Q: What surface of the target does this binder cover?

A: The target is a bacterial corrinoid adenosyltransferase, and the binder, an antibody Fv, lies across a mostly helical face and an adjoining loop. The structures and outcomes here all come from computation, and none has been measured.

Q: The target sequence is: MGLFFTGKGDKGSSHIGKKKYPKDSPVVETLGDLDELNSFIGVVKTQVHRASLGKKLEQIQENLFIIQARIAWLMYPKFPSPQITQDKIKTMEKEIDSIEKRIKPERGFIVSGSDSVASWLDMLRAISRRAERRIVKLHKTKPLPQEILAYLNRLSSYLYALARLEVAQSKKKEKHPSYQ

The starting design is: VH: QVQLQQSDAELVKPGASVKISCKASGYDFTSLAMHWVKQKPEQGLEWIGYINTYKGTAKYNEKFKGKATLTADKSSSTAYMQLNSLTSEDSAVYFCKMFIVDYWGQGTTLTVSS VL: DIVMTQSQKFMSTSLGNRVSVTCKASQNVRRFLAWFQQKPGQSPKTLIYSASIRHSGVPDRFTGSGSGTDFTLTINNVQSEDLAEYFCQQFRPDSNTFGGGTKLEIK

Here is the predicted structure of the unmutated complex.
Amino acid sequence: MGLFFTGKGDKGSSHIGKKKYPKDSPVVETLGDLDELNSFIGVVKTQVHRASLGKKLEQIQENLFIIQARIAWLMYPKFPSPQITQDKIKTMEKEIDSIEKRIKPERGFIVSGSDSVASWLDMLRAISRRAERRIVKLHKTKPLPQEILAYLNRLSSYLYALARLEVAQSKKKEKHPSYQ
Amino acid sequence: QVQLQQSDAELVKPGASVKISCKASGYDFTSLAMHWVKQKPEQGLEWIGYINTYKGTAKYNEKFKGKATLTADKSSSTAYMQLNSLTSEDSAVYFCKMFIVDYWGQGTTLTVSS
Amino acid sequence: DIVMTQSQKFMSTSLGNRVSVTCKASQNVRRFLAWFQQKPGQSPKTLIYSASIRHSGVPDRFTGSGSGTDFTLTINNVQSEDLAEYFCQQFRPDSNTFGGGTKLEIK
Repeated sequence: MGLFFTGKGDKGSSHIGKKKYPKDSPVVETLGDLDELNSFIGVVKTQVHRASLGKKLEQIQENLFIIQARIAWLMYPKFPSPQITQDKIKTMEKEIDSIEKRIKPERGFIVSGSDSVASWLDMLRAISRRAERRIVKLHKTKPLPQEILAYLNRLSSYLYALARLEVAQSKKKEKHPSYQ
Repeated sequence: QVQLQQSDAELVKPGASVKISCKASGYDFTSLAMHWVKQKPEQGLEWIGYINTYKGTAKYNEKFKGKATLTADKSSSTAYMQLNSLTSEDSAVYFCKMFIVDYWGQGTTLTVSS
Repeated sequence: DIVMTQSQKFMSTSLGNRVSVTCKASQNVRRFLAWFQQKPGQSPKTLIYSASIRHSGVPDRFTGSGSGTDFTLTINNVQSEDLAEYFCQQFRPDSNTFGGGTKLEIK
């Protein structure tokens, strides 16, 4: 269902651009894991209702599409592809820092999985770490732009920060209604 | 801590309707969809559908369209499932749950008997 | 409709053994697959999601493998508390179906 996987690989091969690759090649496996992460983000978007979180997840999806396109281009360069830029990484870092400043120190032992939305974000974090390991493995044999490695590394921290923010916002909403 | 508290077991006659409740606490009820699952002994689990607890819109497994109606009351943080035109095939344990994550209600046993 | 088939309804084993529970999808579900454990009288709980990722708190003797249509839950060093029914579930977008379940008995 991604840009670079059409289902034509049922015969033990996959297409990236015009060139076929074995289904177990490191490039195909890496693109597959990234596509899977992107699709899981799509599932989470259908289940969570906070608009600000949905927009952040969508932005991650767009950046993952850029990364997938760039990895495919590096293996089969035919047309220009966009690159994930350092600015995208710095944006995530700024947002992580902002979230950390918003979360009060008195709640410093917030445990992942203590809130339903946070549990979804923890799932995405685990899937992102699996994709990151695949990218690191590919990088050993086919060097990738450092921005791709940095983005995936920071993404896991970003998903963690979003999970902590959701826990904090959930408890804040419980305290604000007139019932208290 | 998240809790999903379901209404008590029901014994009803064929042809009747029943409304099962699921009261959520420990999180923002409107932040996440609520799912419903049917479990019959020896037949396993069936997904019924989910409700968007913010918008009030539902999605259903095609098998349960017309059988189940999902609603949500934001003010009481309670989701509801109404089952219509009950038959013995509707006798089961019904769960509300969060998708994939480990937050399930305790289950509501429905017995349809004459 | 994506049909999930667990061909073995019952399995019996001894403490310390290795068992494998299988699940087959009628269509490619990639890795949109989860495994649940349901002990008698309890609500199900998640063991594995995304085919192979253990949920928080699940012992490492539980492992999941597979993608596409063929999936396996492996329990190494079976313990007495593993007496339960095990279900797979596919959750591709806009689709949710469960396998029929596999009851594990320990002798």

Where does each chain sit?

A: Numbering sequentially along each chain, the heavy chain meets target Q47, H49 and the patch around W120. The light chain covers target F40, V43, M123 and I127, along with the charged D35, E36 and R130.

Q: Round one is heavy-chain A33S with light-chain F32Y. Is that a stronger binder than the start, or a weaker one?

A: A weaker one, by prediction. Heavy-chain A33 in CDR-H1 sits against target Q47, and light-chain F32 in CDR-L1 against S39, F40 and V43. Each change adds a hydroxyl, which may be awkward to bury, but the variant cannot be placed reliably, so the cause is unclear.

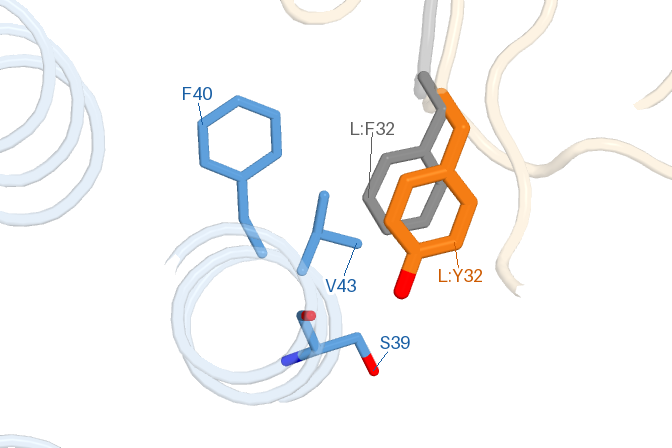
Light-chain F32Y near target S39, F40 and V43, with the old side chain gray, the new one orange and the target's residues blue. In every panel, a dashed line is a polar contact in that particular model; the discussion ignores those that don't recur across predictions.

Q: Does heavy-chain D28W compromise recognition of the target?

A: No, predicted recognition is unaffected. This CDR-H1 position trades a salt bridge with target K173 for contact with S170, K173 and P177. The exchange appears even, and the starting design stays.

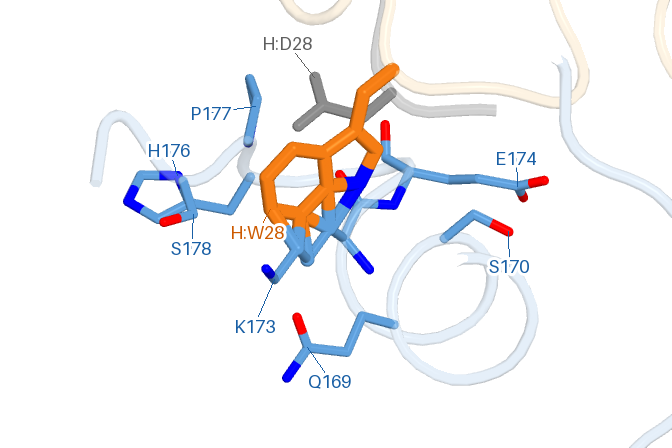
Heavy-chain D28W beside target S170, K173 and P177.

Q: Should heavy-chain L32Q with light-chain F32L be avoided?

A: Not necessarily; the pair is computed to be neutral. The glutamine, in CDR-H1, stays against target V117 and W120 and hydrogen-bonds to S116, but loses the side-chain fit against Q47 and V48. The light-chain leucine keeps only F40. Neither is carried forward from this round.

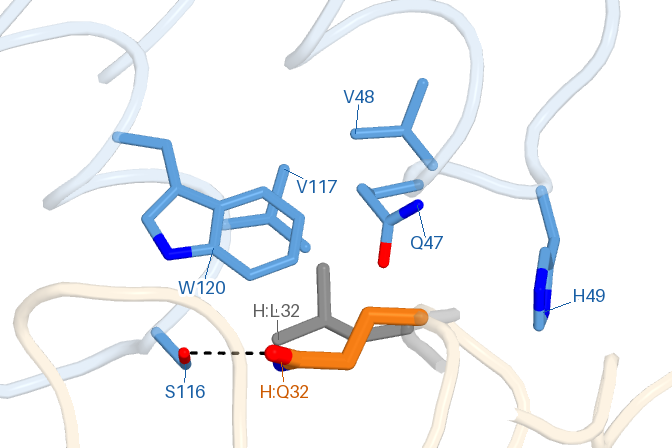
Heavy-chain L32Q among target Q47, V48, H49, S116, V117 and W120.

Q: Which better describes heavy-chain S31L, stronger or weaker?

A: Stronger, in the model. The backbone hydrogen bond to target H49 remains, and the leucine now leans on R50. It probably covers the nonpolar stem of that arginine, which serine is too small to do. This becomes the best design so far.

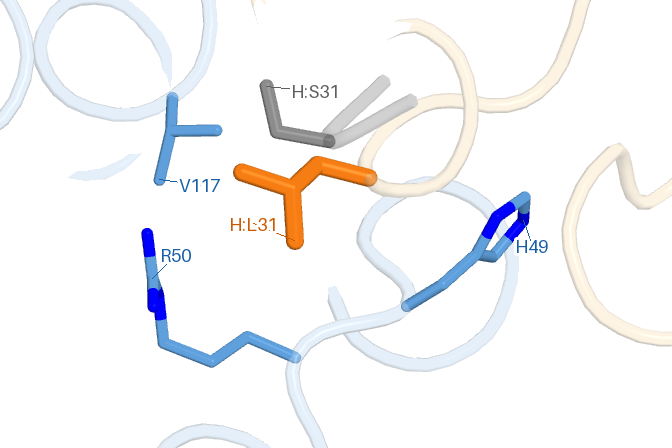
Heavy-chain S31L next to target H49, R50 and V117.

Q: Is recognition compromised by heavy-chain Y50W?

A: No, it is expected to stay about the same. Either ring at this CDR-H2 position only grazes target T46 and Q47, so the larger one finds little extra to hold. Tyrosine stays.

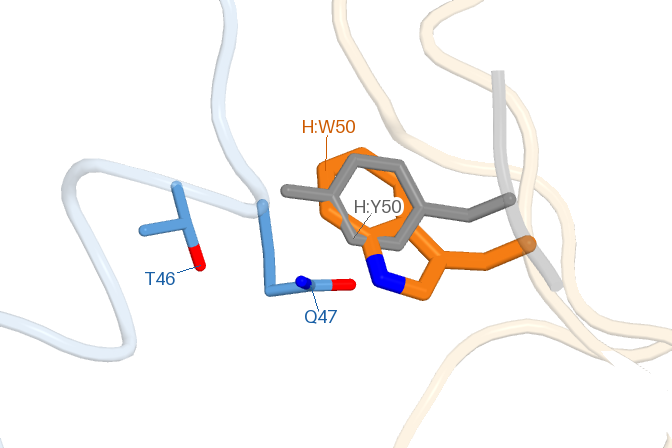
Heavy-chain Y50W near target T46 and Q47.

Q: Is light-chain R30Y a change to avoid?

A: Not necessarily; the prediction is neutral. The salt bridge from this CDR-L1 position to target D35 becomes a hydrogen bond, and the ring rests on E36. Elsewhere, light-chain S50 and S52 lose their hydrogen bonds to target R130. Gains and losses seem to cancel, and the design is left as it is.

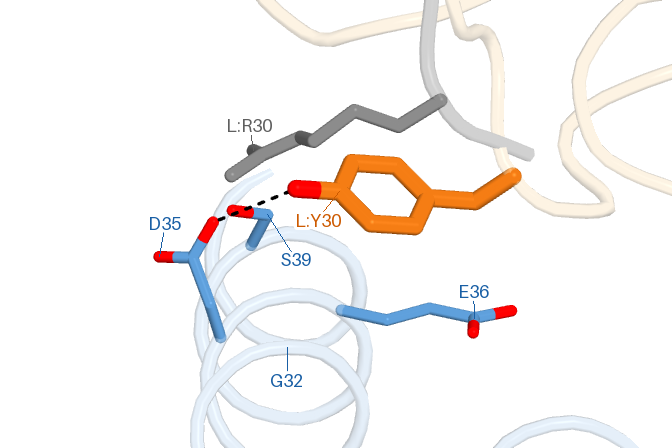
Light-chain R30Y beside target D35, E36 and S39.

Q: Does light-chain R30Y/F32L bind more strongly or more weakly than the best design so far?

A: More strongly, as modelled. The tyrosine gives up the arginine's salt bridge and lies along target D35, E36 and S39, while the leucine keeps the phenylalanine's contacts with S39 and F40. Light-chain F91 also gains target V43. Since R30Y alone is neutral, the leucine helps in this pairing, perhaps by leaving neighbouring rings room to settle. Both changes are kept.

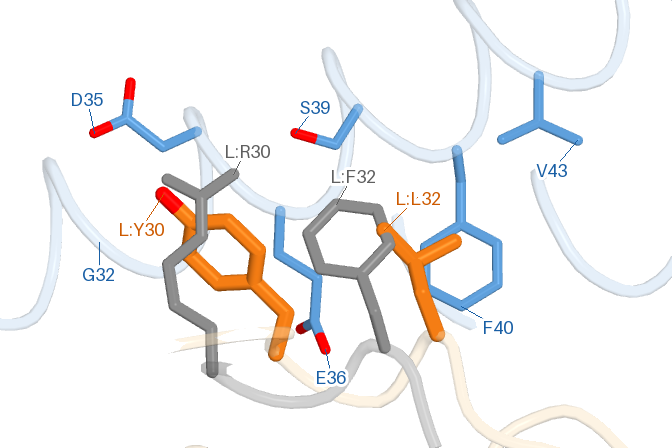
Light-chain R30Y/F32L along target D35, E36, S39, F40 and V43.

Q: Does heavy-chain T30Q/L31S with light-chain L32W/S50V compromise recognition?

A: Yes, predicted recognition is badly compromised. Heavy-chain Q30 gains a backbone hydrogen bond to target H49, but S31 loses the leucine's contacts with V48, R50 and V117. Light-chain W32 shifts off target F40 toward E36 and V43, and V50 in CDR-L2 leaves F40 and M123 for I127. Undoing S31L and loosening the cover over F40 may both cost something, though the four changes cannot be separated.

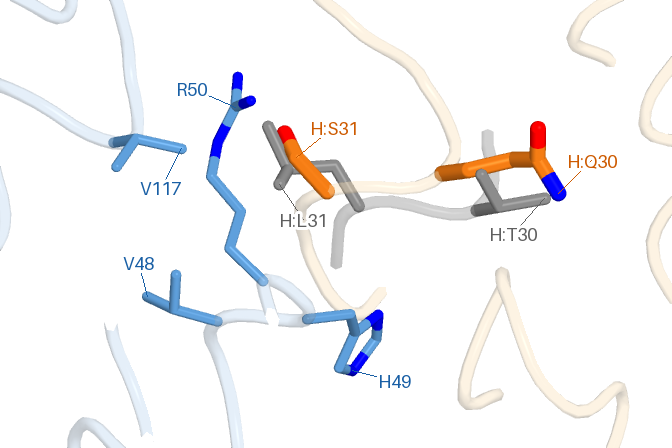
Heavy-chain T30Q/L31S near target V48, H49, R50 and V117.

Q: Should heavy-chain L32V/Y50W with light-chain I53T/S56Y be avoided?

A: No, it boosts predicted binding. Heavy-chain V32 gives up contact with target V48 and forms a backbone hydrogen bond to H49, while W50 now rests on Q47. In CDR-L2, light-chain T53 eases away from target M123, and Y56 reaches S112, where the serine had no lasting contact.

Heavy-chain N52 and T53 also gain hydrogen bonds to target H49, and heavy-chain F99 picks up V48, perhaps using space the smaller valine frees. No single change can take the credit, and all four are carried forward.

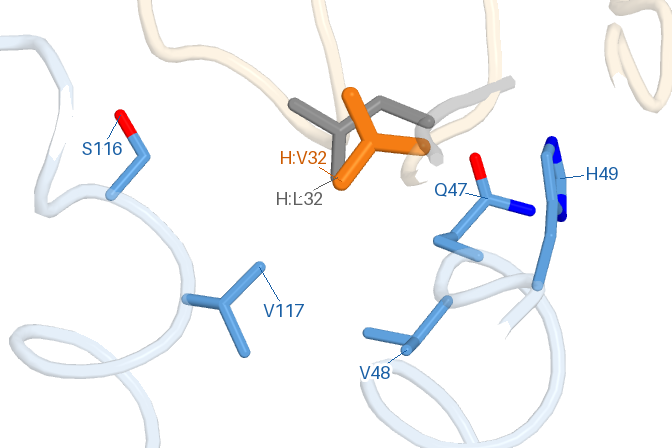
Heavy-chain L32V among target Q47, V48, H49, S116 and V117.

Q: Is heavy-chain A33V/F99L a stronger binder or a weaker one?

A: A much weaker one, by prediction. F99 in CDR-H3 spans target Q47, V48, S116, V117 and W120, whereas leucine retains only Q47 and W120. V33 keeps the backbone bond to Q47 but presses against H49, which loses hydrogen bonds from heavy-chain positions 32, 33 and 53. An underfilled pocket and a crowded histidine are both plausible causes.

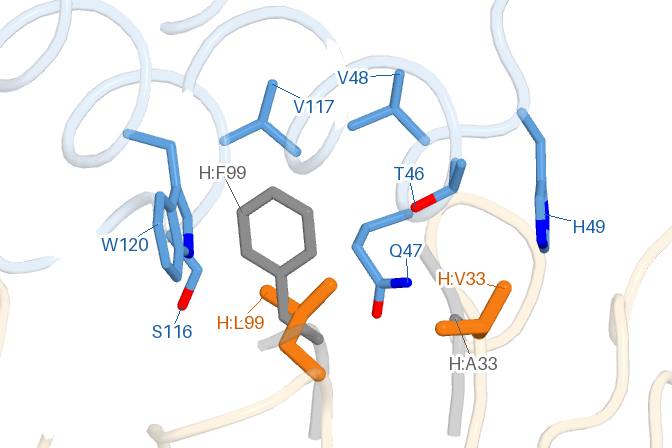
Heavy-chain A33V/F99L facing target Q47, V48, H49, S116, V117 and W120.

Q: Does light-chain R92F compromise recognition of the target?

A: Yes, severely, according to the model. The CDR-L3 arginine only brushes target V43, and phenylalanine makes no lasting contact, so local contacts do not explain the drop. The effect may be indirect, since heavy-chain F99 loses target V48 and S116, and heavy-chain T53 loses a hydrogen bond to H49.

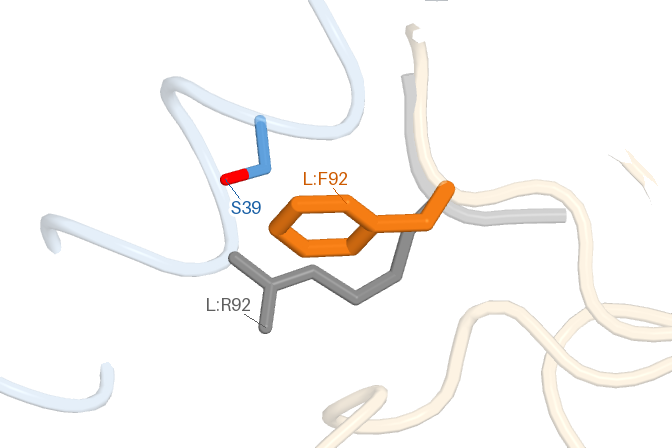
Light-chain R92F near target S39.

Q: Should heavy-chain I51L with light-chain Y30E/L32F/Y56R be avoided?

A: Yes, computed binding drops sharply. Light-chain E30 replaces a hydrogen bond to target D35 with a nearby like charge, and R56 loses target S112. Light-chain F32 touches more than the leucine does, adding S39 and V43, while heavy-chain position 51 hardly meets H49 either way. Repulsion is a natural suspect, but it is not tested alone.

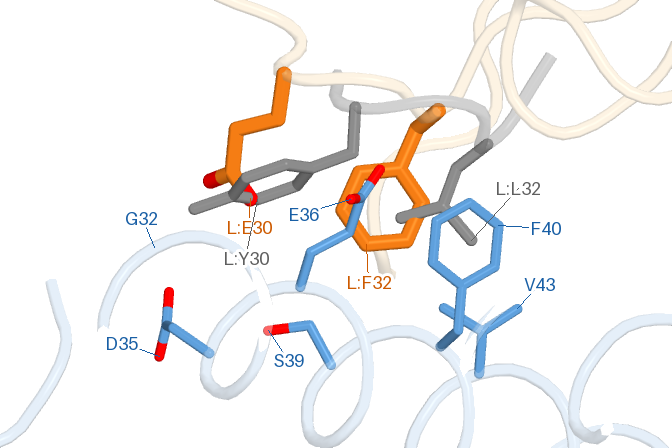
Light-chain Y30E/L32F beside target D35, E36, S39, F40 and V43.

Q: Which describes heavy-chain L31V with light-chain Y56H, stronger or weaker?

A: Neither; it is predicted to bind equivalently. The valine keeps the backbone bond to target H49 and the contact with R50, though it loses V117. The histidine touches target G113 instead of S112. Both positions seem to accept a similar side chain, and the best design so far stands.

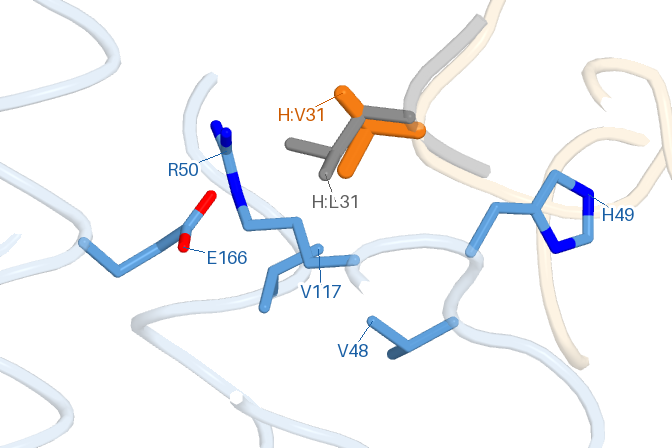
Heavy-chain L31V next to target V48, H49, R50 and V117.

Q: Does heavy-chain F99Y compromise recognition?

A: Yes, modelled recognition suffers greatly. Tyrosine keeps target Q47 and W120 but leaves V48, S116 and V117 for V43. Heavy-chain V32 and N52 lose hydrogen bonds to target H49, and heavy-chain W50 comes off Q47. The only addition is a hydroxyl, which suggests a snug pocket with no suitable place for it.

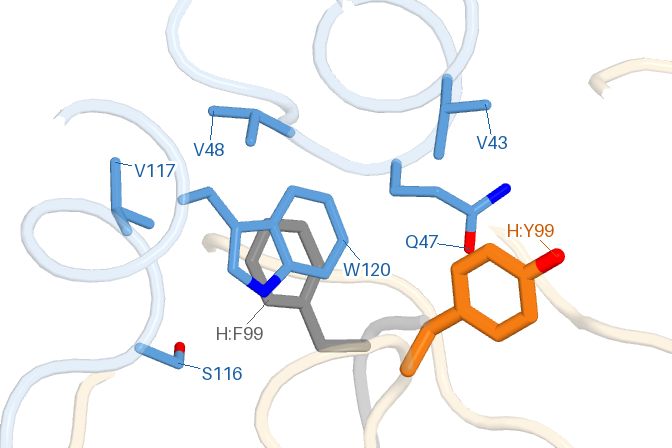
Heavy-chain F99Y among target V43, Q47, V48, S116, V117 and W120.

Q: Is heavy-chain W50L one to avoid?

A: Yes, predicted binding falls steeply. Tryptophan lies against target Q47, but with leucine the complex has no dependable arrangement from which to read contacts. Since tyrosine and tryptophan perform alike in round five, the position probably needs a broad aromatic ring.

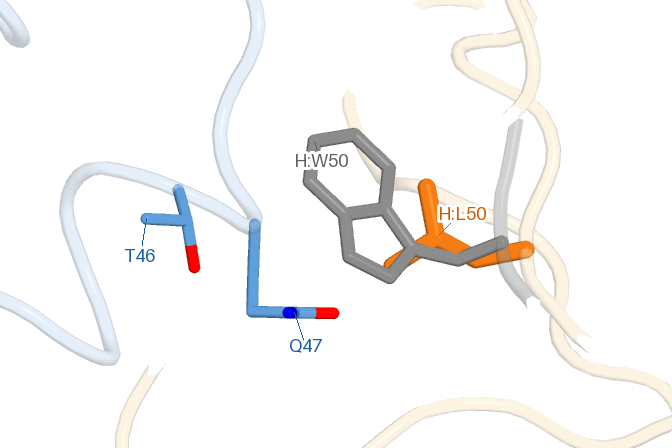
Heavy-chain W50L near target T46 and Q47.

Q: Is heavy-chain D28E/T53S/Y103F with light-chain R31H stronger or weaker than the best design so far?

A: Much weaker, as computed. Heavy-chain E28 moves its salt bridge from target K173 to R50, S53 keeps only the backbone bond to H49, and F103 in CDR-H3 leaves G113. Light-chain H31 still hydrogen-bonds to target E36 but loses the salt bridge, along with the contact and like-charge pairing with R130. These modest substitutions may add up, and none can be singled out.

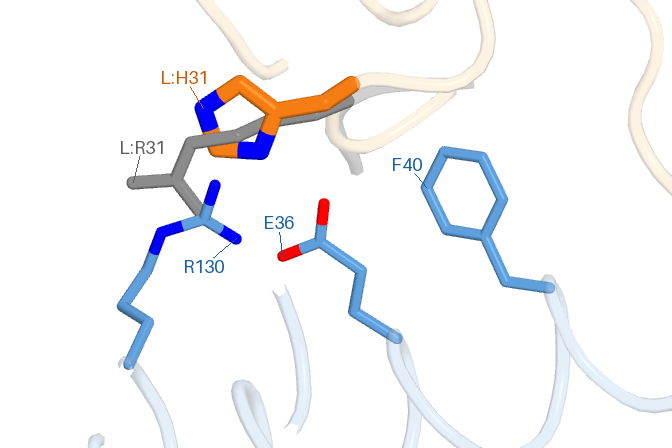
Light-chain R31H beside target E36, F40 and R130.

Q: Which design comes out best overall?

A: The one from round nine, carrying heavy-chain S31L/L32V/Y50W and light-chain R30Y/F32L/I53T/S56Y. It is predicted to bind far better than the start, with a confidently modelled interface.

Its sequence is: VH: QVQLQQSDAELVKPGASVKISCKASGYDFTLVAMHWVKQKPEQGLEWIGWINTYKGTAKYNEKFKGKATLTADKSSSTAYMQLNSLTSEDSAVYFCKMFIVDYWGQGTTLTVSS VL: DIVMTQSQKFMSTSLGNRVSVTCKASQNVYRLLAWFQQKPGQSPKTLIYSASTRHYGVPDRFTGSGSGTDFTLTINNVQSEDLAEYFCQQFRPDSNTFGGGTKLEIK

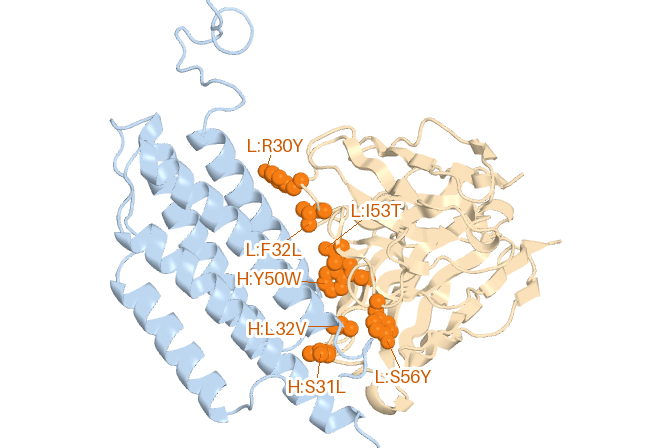
The final complex, with the target pale blue, the binder pale orange and the side chains that differ from the start as orange spheres.

Q: So what does this target want from a binder?

A: The predictions favor a close polar fit around target Q47 and H49, supplied by the backbone of heavy-chain 31 to 33 and by heavy-chain H35, N52 and T53. Around that, they favor a nonpolar heavy-chain 31 against target R50, a large aromatic at heavy-chain 50, and phenylalanine at heavy-chain 99 in the pocket by V48, V117 and W120. Heavy-chain 33 is safest as alanine, though it only changes in company.

On the light chain, they favor Y30 along target D35 and E36 together with L32 against F40. The best design also keeps light-chain R31 paired with target E36, and light-chain F91 covering F40, V43 and W120. Heavy-chain 28 and light-chain 56 appear to allow some variety.

The clearest things to avoid are tyrosine at heavy-chain 99, leucine at heavy-chain 50 and phenylalanine at light-chain 92. On less direct evidence, the predictions also disfavor an acid facing target D35, a smaller side chain at heavy-chain 99, and changes that disturb the hydrogen bonds to target H49.